Mutational analysis of a nanobody designed against the copper chaperone CopZ

The binder covers a largely hydrophobic surface of CopZ from Pedobacter cryoconitis, formed by several β-strands and the loops beside them. It is a nanobody of 125 residues. All structures and changes in binding described here are computed, and none has been checked by measurement.

Target sequence: MKMLGLEISNLKDGYCISTVTLSVLNTPGAYLIAVLPGIMVISYEPLLTSVEKIMRAVTRLGYKIKKIVQ

Starting binder sequence: QVQLVESGGGSVQAGGSLRLSCVASGDTSSVNVMGWFRQAPGKEREGVAALVKFVNRGYYADSVKGRFTVSLDNAKNTVYLQMNSLKPEDTALYYCAAASNSLGLVFGPSSYRYWGQGTQVTVSA

Predicted complex (target, then binder):
């Protein structure tokens, strides 16, 4: 398991947070540690998914990733 | 299991400063979010500050923004709350709390599994 931190533009209200949460949870091997305004922290299994796949789960909803912490 | 012990409370005059500490012990590797809460007599417990450990990011209630700072010393498993420009309204019992995750309700007490005993902060006019 590895850890990934994402700083995300305009991730501010509960609806946005819930929507992004569901998208990441639909990514096999990804598990949410924290979701708060402007950030997500994700635990993931590298054998099942990748940073790129997790980032796509966020960006396909129209959110912009400002910074990545690994 | 995780144990939390707060310290650093006391009495100060308005405008003063205090630094609270919360030392975590036990299975601390499972703790990813730390919160500070407070409760004044006759009021509901309210979230004050929170820290997301992996990204070292602090979150603050509007009432304390610019005055309070949360910080982490990973080597000591200790979270601090630096409280500056204290007001009589800040008088409360302050609690440290810990969780394995937080999914959007960082200032909700129900989001936190582990709690300290609290430390009293009293600010006189």
């Amino acid at each position: 398991m590895k850890m990934l931190g994402l700083e995300i533009s305009n991730l501010k209200d509960g609806y946005c947070i819930s929507t992004v949460t569901l998208s990441v949870l639909n990514t096999p091997g990804a598990y949410l540690i924290a979701v708060l305004p402007g950030i997500m922290v994700i635990s993931y299994e590298p054998l099942l998914t990748s940073v790129e796949k997790i980032m796509r789960a966020v960006t396909r909803l129209g959110y912009k990733i400002k910074k990545i912490v690994q | 299991q995780v144990q939390l012990v707060e310290s650093g409370g006391g009495s100060v005059q308005a405008g003063g400063s205090l630094r609270l500490s919360c030392v975590a012990s036990g299975d601390t590797s499972s703790v990813n979010v730390m919160g500070w809460f407070r409760q004044a007599p006759g009021k509901e417990r309210e979230g004050v500050a929170a820290l997301v450990k992996f990204v070292n990011r602090g979150y603050y209630a509007d009432s304390v923004k610019g005055r309070f700072t949360v910080s982490l010393d990973n080597a000591k498993n200790t979270v601090y709350l630096q409280m500056n420009s204290l007001k009589p309204e800040d008088t409360a019992l302050y609690y440290c709390a810990a969780a394995s995750n937080s999914l959007g309700l960082v200032f909700g007490p129900s989001s936190y599994r582990y709690w300290g005993q609290g430390t009293q902060v009293t600010v006189s006019a």

Residues are numbered sequentially along each chain, not by an antibody scheme. Initially, F54 and V55 in the binder's CDR2 loop cover a patch formed by target M3, L4, G5, V41, V69 and Q70, while V52, R57 and Y59 lie against target L36, P37 and I39. CDR3 runs along the target strand from L32 to L36, and N32 in CDR1 meets target I33. Each variant is made from, and compared with, the reference: the best design up to that point.

1. In this model, F54Y/G104T appears to leave the binder worse at binding the target. In CDR2, Y54 adds a hydrogen bond to the backbone of target M3 but loses target Q70. In CDR3, T104 loses the backbone hydrogen bond that glycine makes to target V35, and binder S102 loses its bond to target I33. Disturbed strand pairing is a plausible cause, although the two mutations cannot be separated.

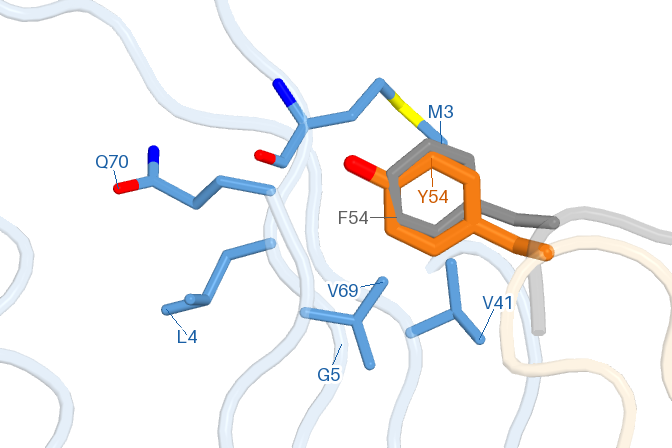
F54Y beside target M3, L4, G5, V41, V69 and Q70, with the old side chain in gray, the new one in orange and target residues in blue. Throughout, dashed lines are the polar contacts of just the one model drawn; the text goes by what most predictions agree on, which may be fewer bonds.

2. With N32F included, the binder is expected to outbind the reference. The asparagine in CDR1 touches only target I33, whereas phenylalanine also reaches target M3. The ring probably buries more of these two nonpolar side chains. This variant becomes the reference.

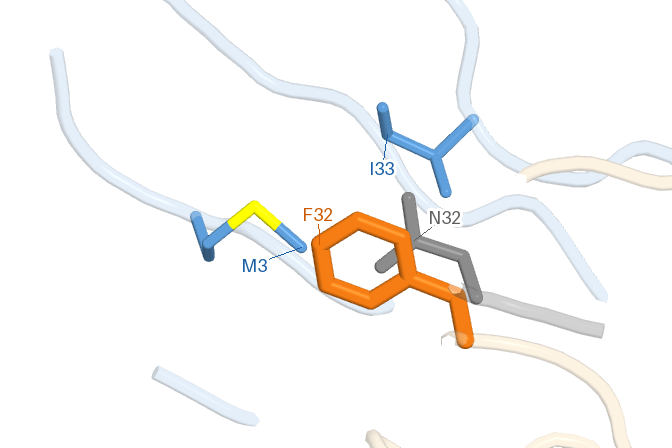
N32F with target M3 and I33.

3. Predicted affinity for the S102L variant stays about the same. This CDR3 residue hydrogen-bonds to target I33 and V35 through its backbone, and leucine preserves both bonds and the contact with target L36. The larger side chain finds no new partner, and binder G104 loses its bond to target V35. The mutation is not kept.

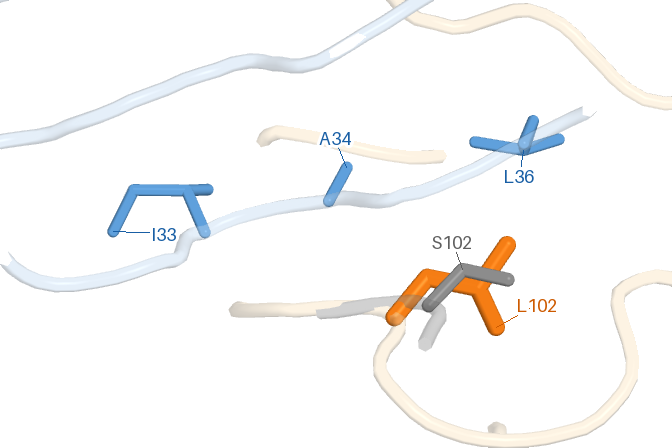
S102L with target I33, A34 and L36.

4. Assessed by computation, the F54L binder falls far short of the reference. Leucine retains target L4, V41 and V69 but gives up M3, G5 and Q70, and the neighbouring binder V55 also loses contacts. A flat ring seems to suit this patch, where the target's glycine leaves room to approach the backbone, better than a branched aliphatic group does.

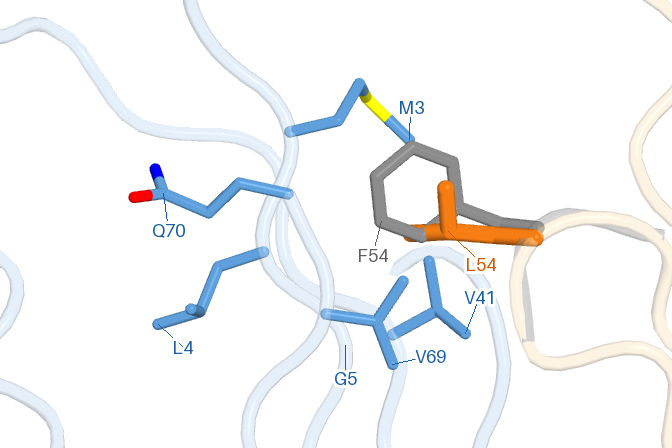
F54L with target M3, L4, G5, V41, V69 and Q70.

5. The predicted effect of S100L on binding is strongly detrimental. Serine at this CDR3 position only grazes target I33, and leucine makes no consistent contact. Further along the loop, binder L103 loses target L32 and binder G104 loses its bond to target V35. The bulkier residue may therefore act by distorting CDR3.

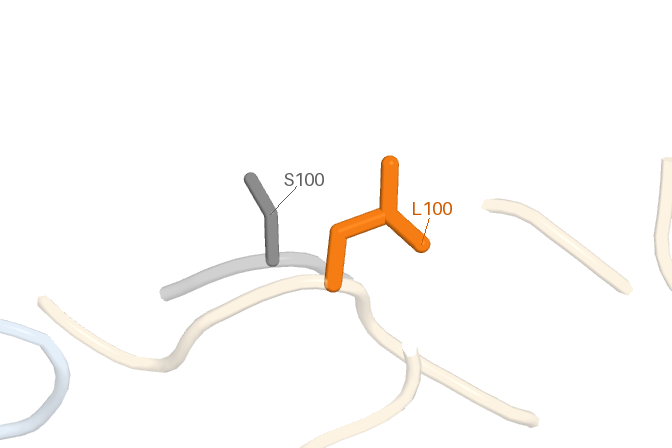
S100L, with no target residue near enough to be shown.

6. Under the F54D/S102T variant, interaction with the target is predicted to be heavily disfavoured. The binder cannot be placed reliably, so its new contacts are unknown. Replacing the ring with a charged carboxylate on a nonpolar patch is a likely cause, but a contribution from S102T cannot be excluded.

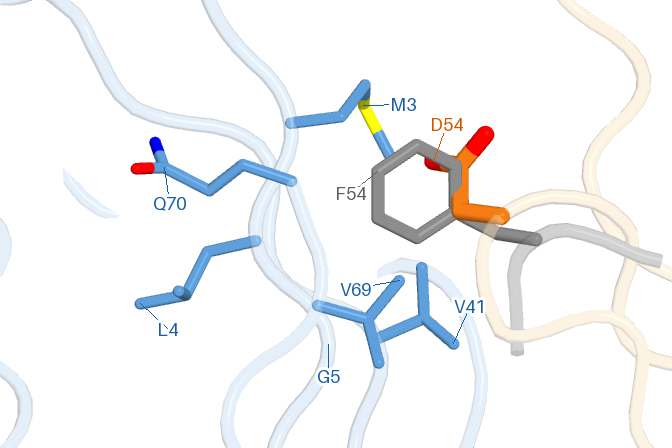
F54D with target M3, L4, G5, V41, V69 and Q70.

7. In the model, F54W leaves the binder much worse at binding the target. Again, no dependable binding arrangement emerges. Aromatic character alone is evidently insufficient, and the indole may be too large for the space phenylalanine occupies between target M3 and V69.

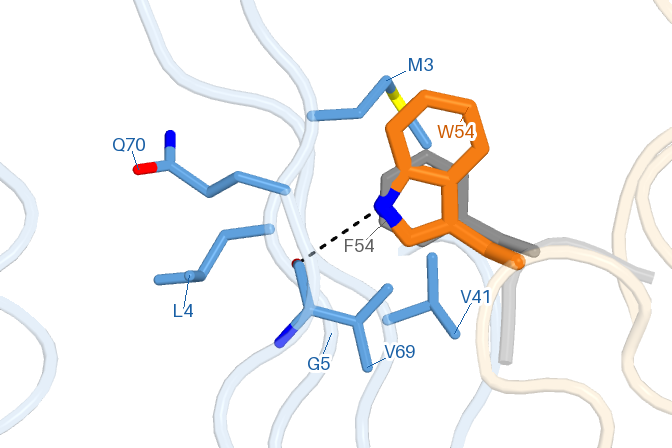
F54W with target M3, L4, G5, V41, V69 and Q70.

8. As long as it carries F32S, the binder is expected to underperform the reference. Serine loses target M3 and only brushes target I33. This agrees with variant 2 and suggests that, in this background, covering those two side chains helps. F32 stays in the reference.

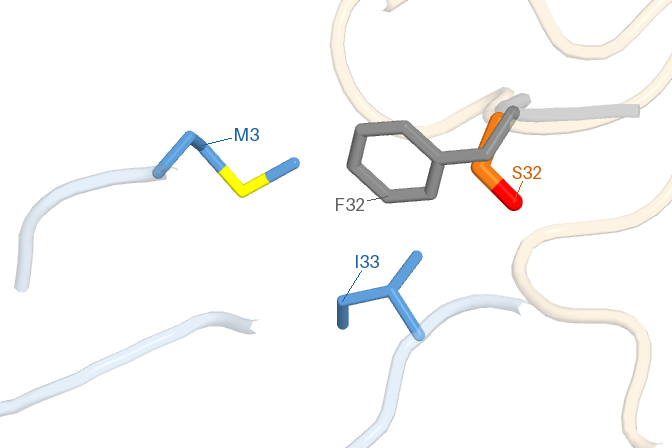
F32S with target M3 and I33.

9. Predicted affinity for the S102V variant goes up. Valine keeps the backbone hydrogen bonds to target I33 and V35 and actually gives up the contact with target L36, so added contact does not explain the gain. β-branched residues favour an extended backbone, and valine may steady the strand pairing in a way that serine and leucine do not. The reference now carries N32F/S102V.

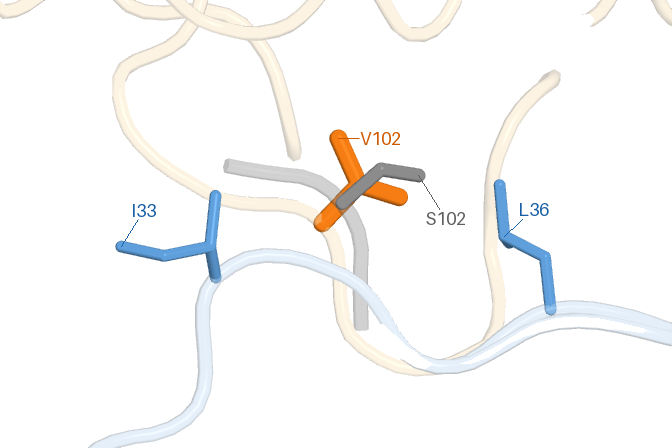
S102V with target I33 and L36.

10. On modelling R57Y, the binder performs much like the reference. In CDR2, tyrosine keeps arginine's contact with target I39 and adds one with target E7, while binder V55 replaces V52 against target I39. The positive charge appears dispensable, but the ring brings no net benefit and is not adopted.

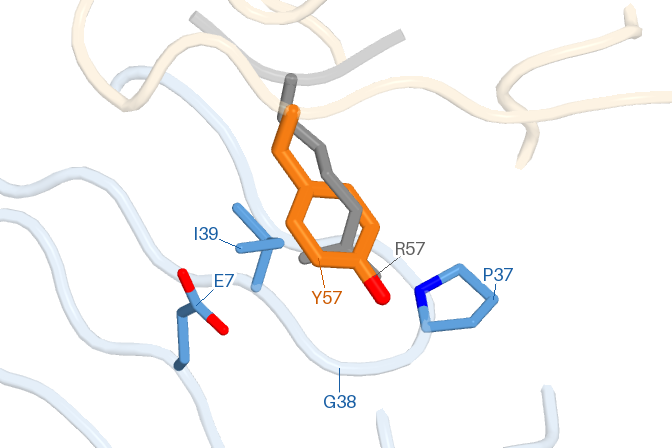
R57Y with target E7, P37, G38 and I39.

11. The computed effect of N101L/L103Q on binding is highly unfavourable. L101 touches target I33 just as asparagine does. Binder L103, however, lies against target L32, A34 and V35, and glutamine keeps only marginal contact with two of them. Placing a polar amide on this hydrophobic stretch is the likelier cause, though neither mutation is tested alone.

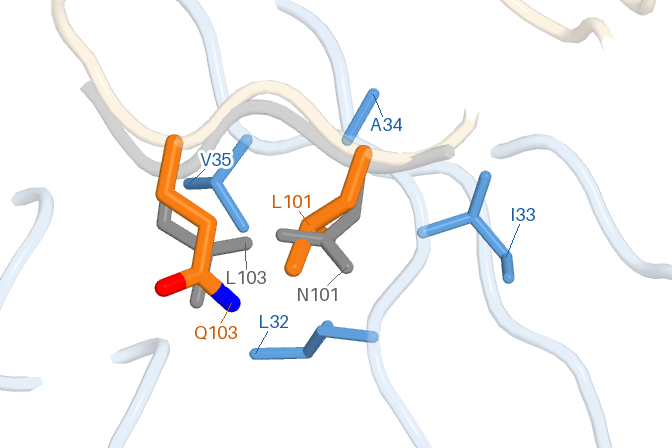
N101L/L103Q with target L32, I33, A34 and V35.

12. With V102F, interaction with the target is predicted to be strongly disfavoured. The backbone bonds persist, the ring adds contacts with target A34 and L36, and binder R57 forms a salt bridge with target E7. Meanwhile, binder N101 loses target I33, V55 loses target V41, and V52 loses target I39. The ring may displace the surrounding loops, at a cost that the new contacts do not repay.

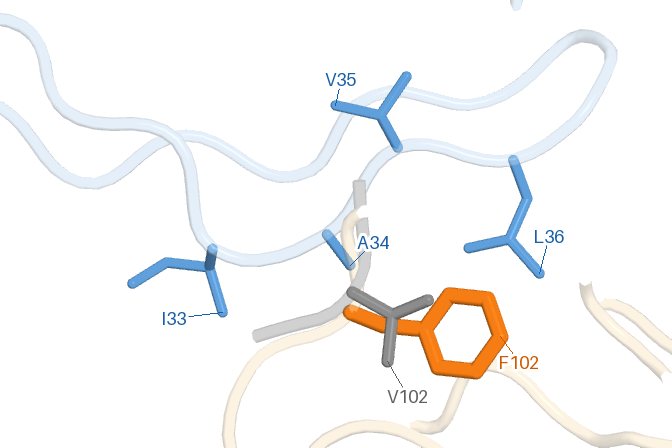
V102F with target I33, A34, V35 and L36.

13. In this model, F54L, now made alongside V102, appears to weaken binding. Leucine holds target M3 this time but still loses G5 and Q70, and binder V55 again loses target V41. The penalty is smaller than in variant 4, but phenylalanine is preferred in both backgrounds.

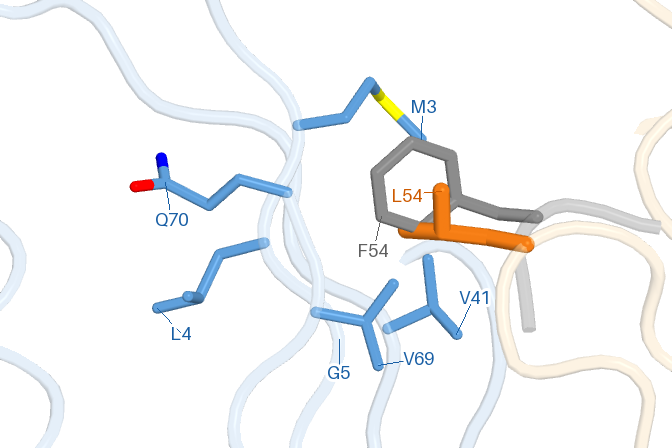
F54L in the V102 background, with target M3, L4, G5, V41, V69 and Q70.

14. With S100G/L103F included, the binder is expected to trail the reference. G100 grazes target I33 as serine does, and F103 adds I33 to the leucine's contacts with target L32, A34 and V35. The contacts do not account for the decline. Extra flexibility from glycine or a poorer fit of the ring could be responsible.

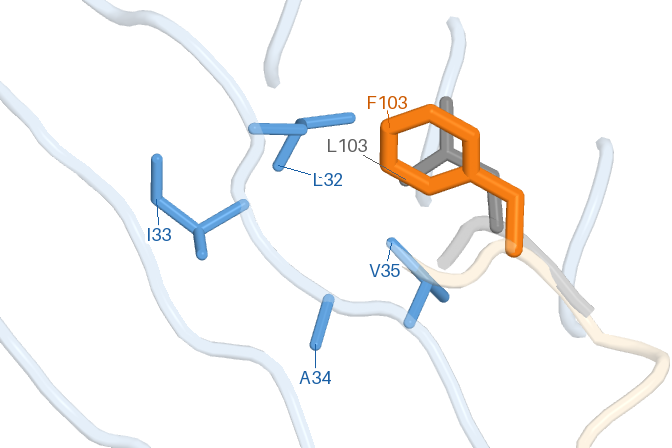
L103F with target L32, I33, A34 and V35.

15. Predicted affinity for the V31T variant rises. Neither residue at this CDR1 position contacts the target consistently, and the interface offers no explanation. Threonine is similar in shape to valine but more polar, so it may better suit the loop's conformation or its exposure to water. V31T joins N32F/S102V in the reference.

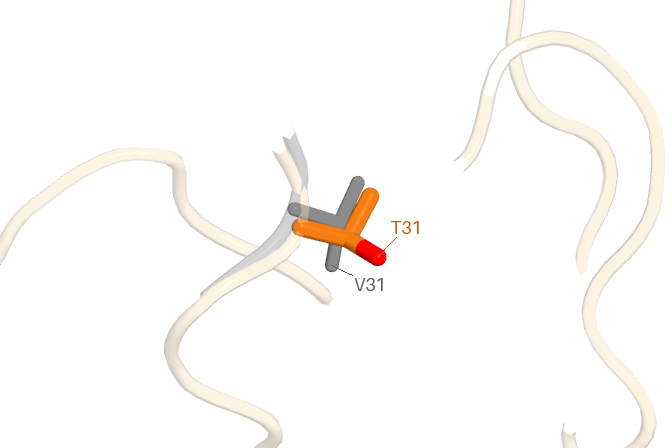
V31T, with no target residue near enough to be shown.

16. Assessed in the model, the S100T binder roughly matches the reference. Threonine, like serine, makes only glancing contact with target I33. Together with variant 5, this suggests that the position accepts a small polar residue more readily than a bulky hydrophobic one. S100 is retained.

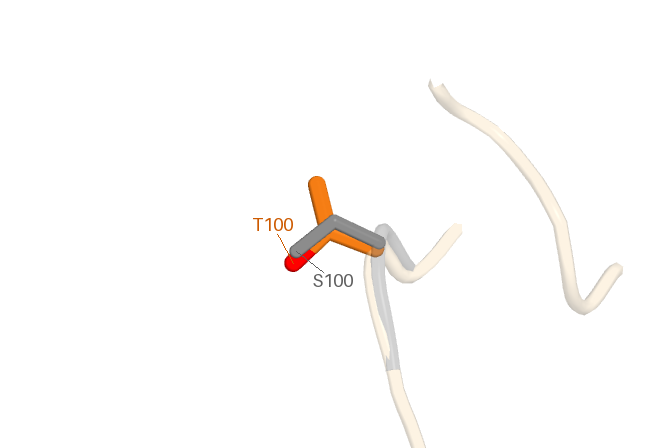
S100T, with no target residue near enough to be shown.

17. The predicted effect of V106F on binding is severely detrimental. Valine at this CDR3 position rests against target L36, whereas phenylalanine makes no lasting contact with the target, and binder V52 loses target I39. The ring probably cannot fit where the compact side chain sits.

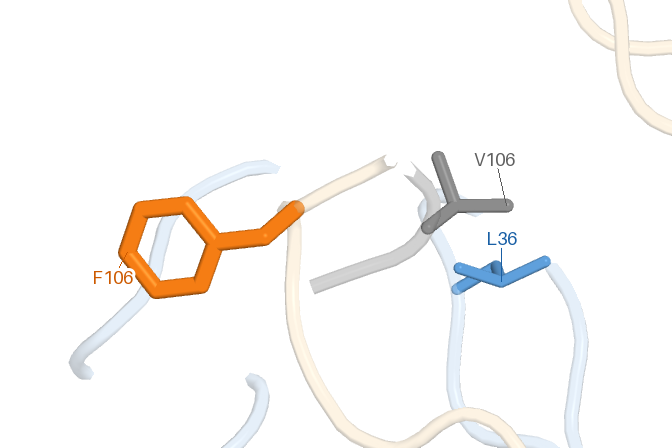
V106F with target L36.

18. Under the F32N/V106P variant, interaction with the target is predicted to be favoured. Restoring N32 gives up target M3 and keeps target I33, while P106 preserves the contact with target L36. No added contact explains the gain. Because phenylalanine outperforms asparagine in variant 2, stiffening of CDR3 by proline is a reasonable hypothesis, but V106P is not tested alone. Both mutations are kept.

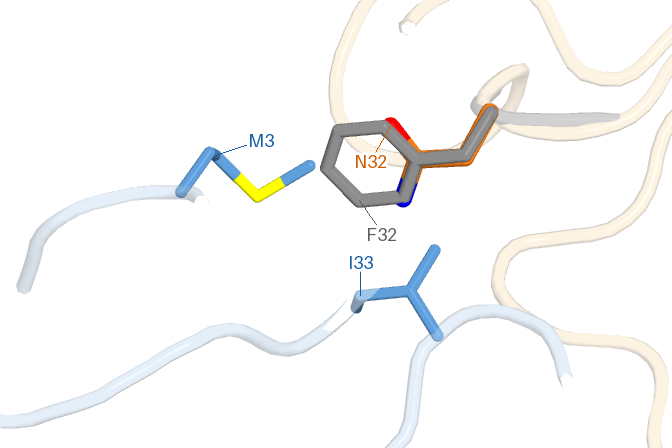
F32N with target M3 and I33.

Variant 18 is the best design overall. It differs from the start by V31T/S102V/V106P, its interface is modelled with confidence, and it is predicted to bind far better than the starting nanobody.

Final binder sequence: QVQLVESGGGSVQAGGSLRLSCVASGDTSSTNVMGWFRQAPGKEREGVAALVKFVNRGYYADSVKGRFTVSLDNAKNTVYLQMNSLKPEDTALYYCAAASNVLGLPFGPSSYRYWGQGTQVTVSA

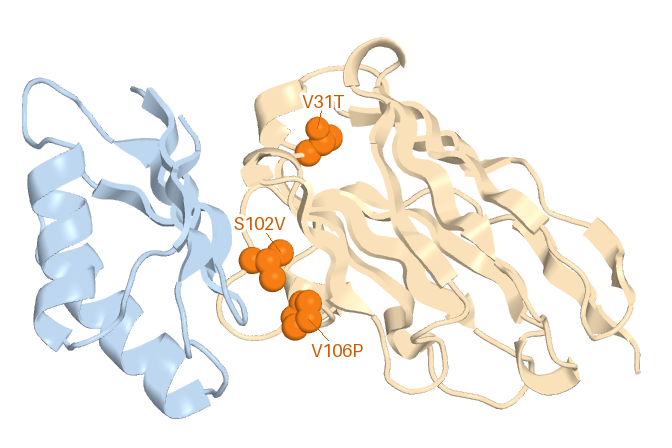
The final complex, with the target in pale blue, the binder in pale orange and the side chains that differ from the start as orange spheres.

For this target, the predictions favour a binder anchored at two sites. The first is the patch around target G5, V41 and V69, covered by binder F54 with V55 beside it. Phenylalanine fares best at position 54: leucine and tryptophan do worse, as do the double mutants containing tyrosine or aspartate. Nearby, binder V52, R57 and Y59 cover the region of target L36 to I39, and position 57 also accepts tyrosine.

The second site is the target strand from L32 to L36, which pairs with the backbone of binder residues 102 and 104. Here the predictions favour valine at 102, a small polar residue at 100, and a compact nonpolar residue such as valine or proline at 106. Binder L103 and G104 are best retained, although the evidence comes only from double mutants. In CDR1, threonine is preferred to valine at 31, and phenylalanine at 32 helps in an early background but is absent from the best design.

The changes to avoid are leucine at binder position 100, phenylalanine at 102 or 106 and, probably, polar side chains at 54 or 103. Although the surface is hydrophobic, larger side chains and additional contacts do not reliably improve predicted binding, and the mutations in the final design are all modest in size.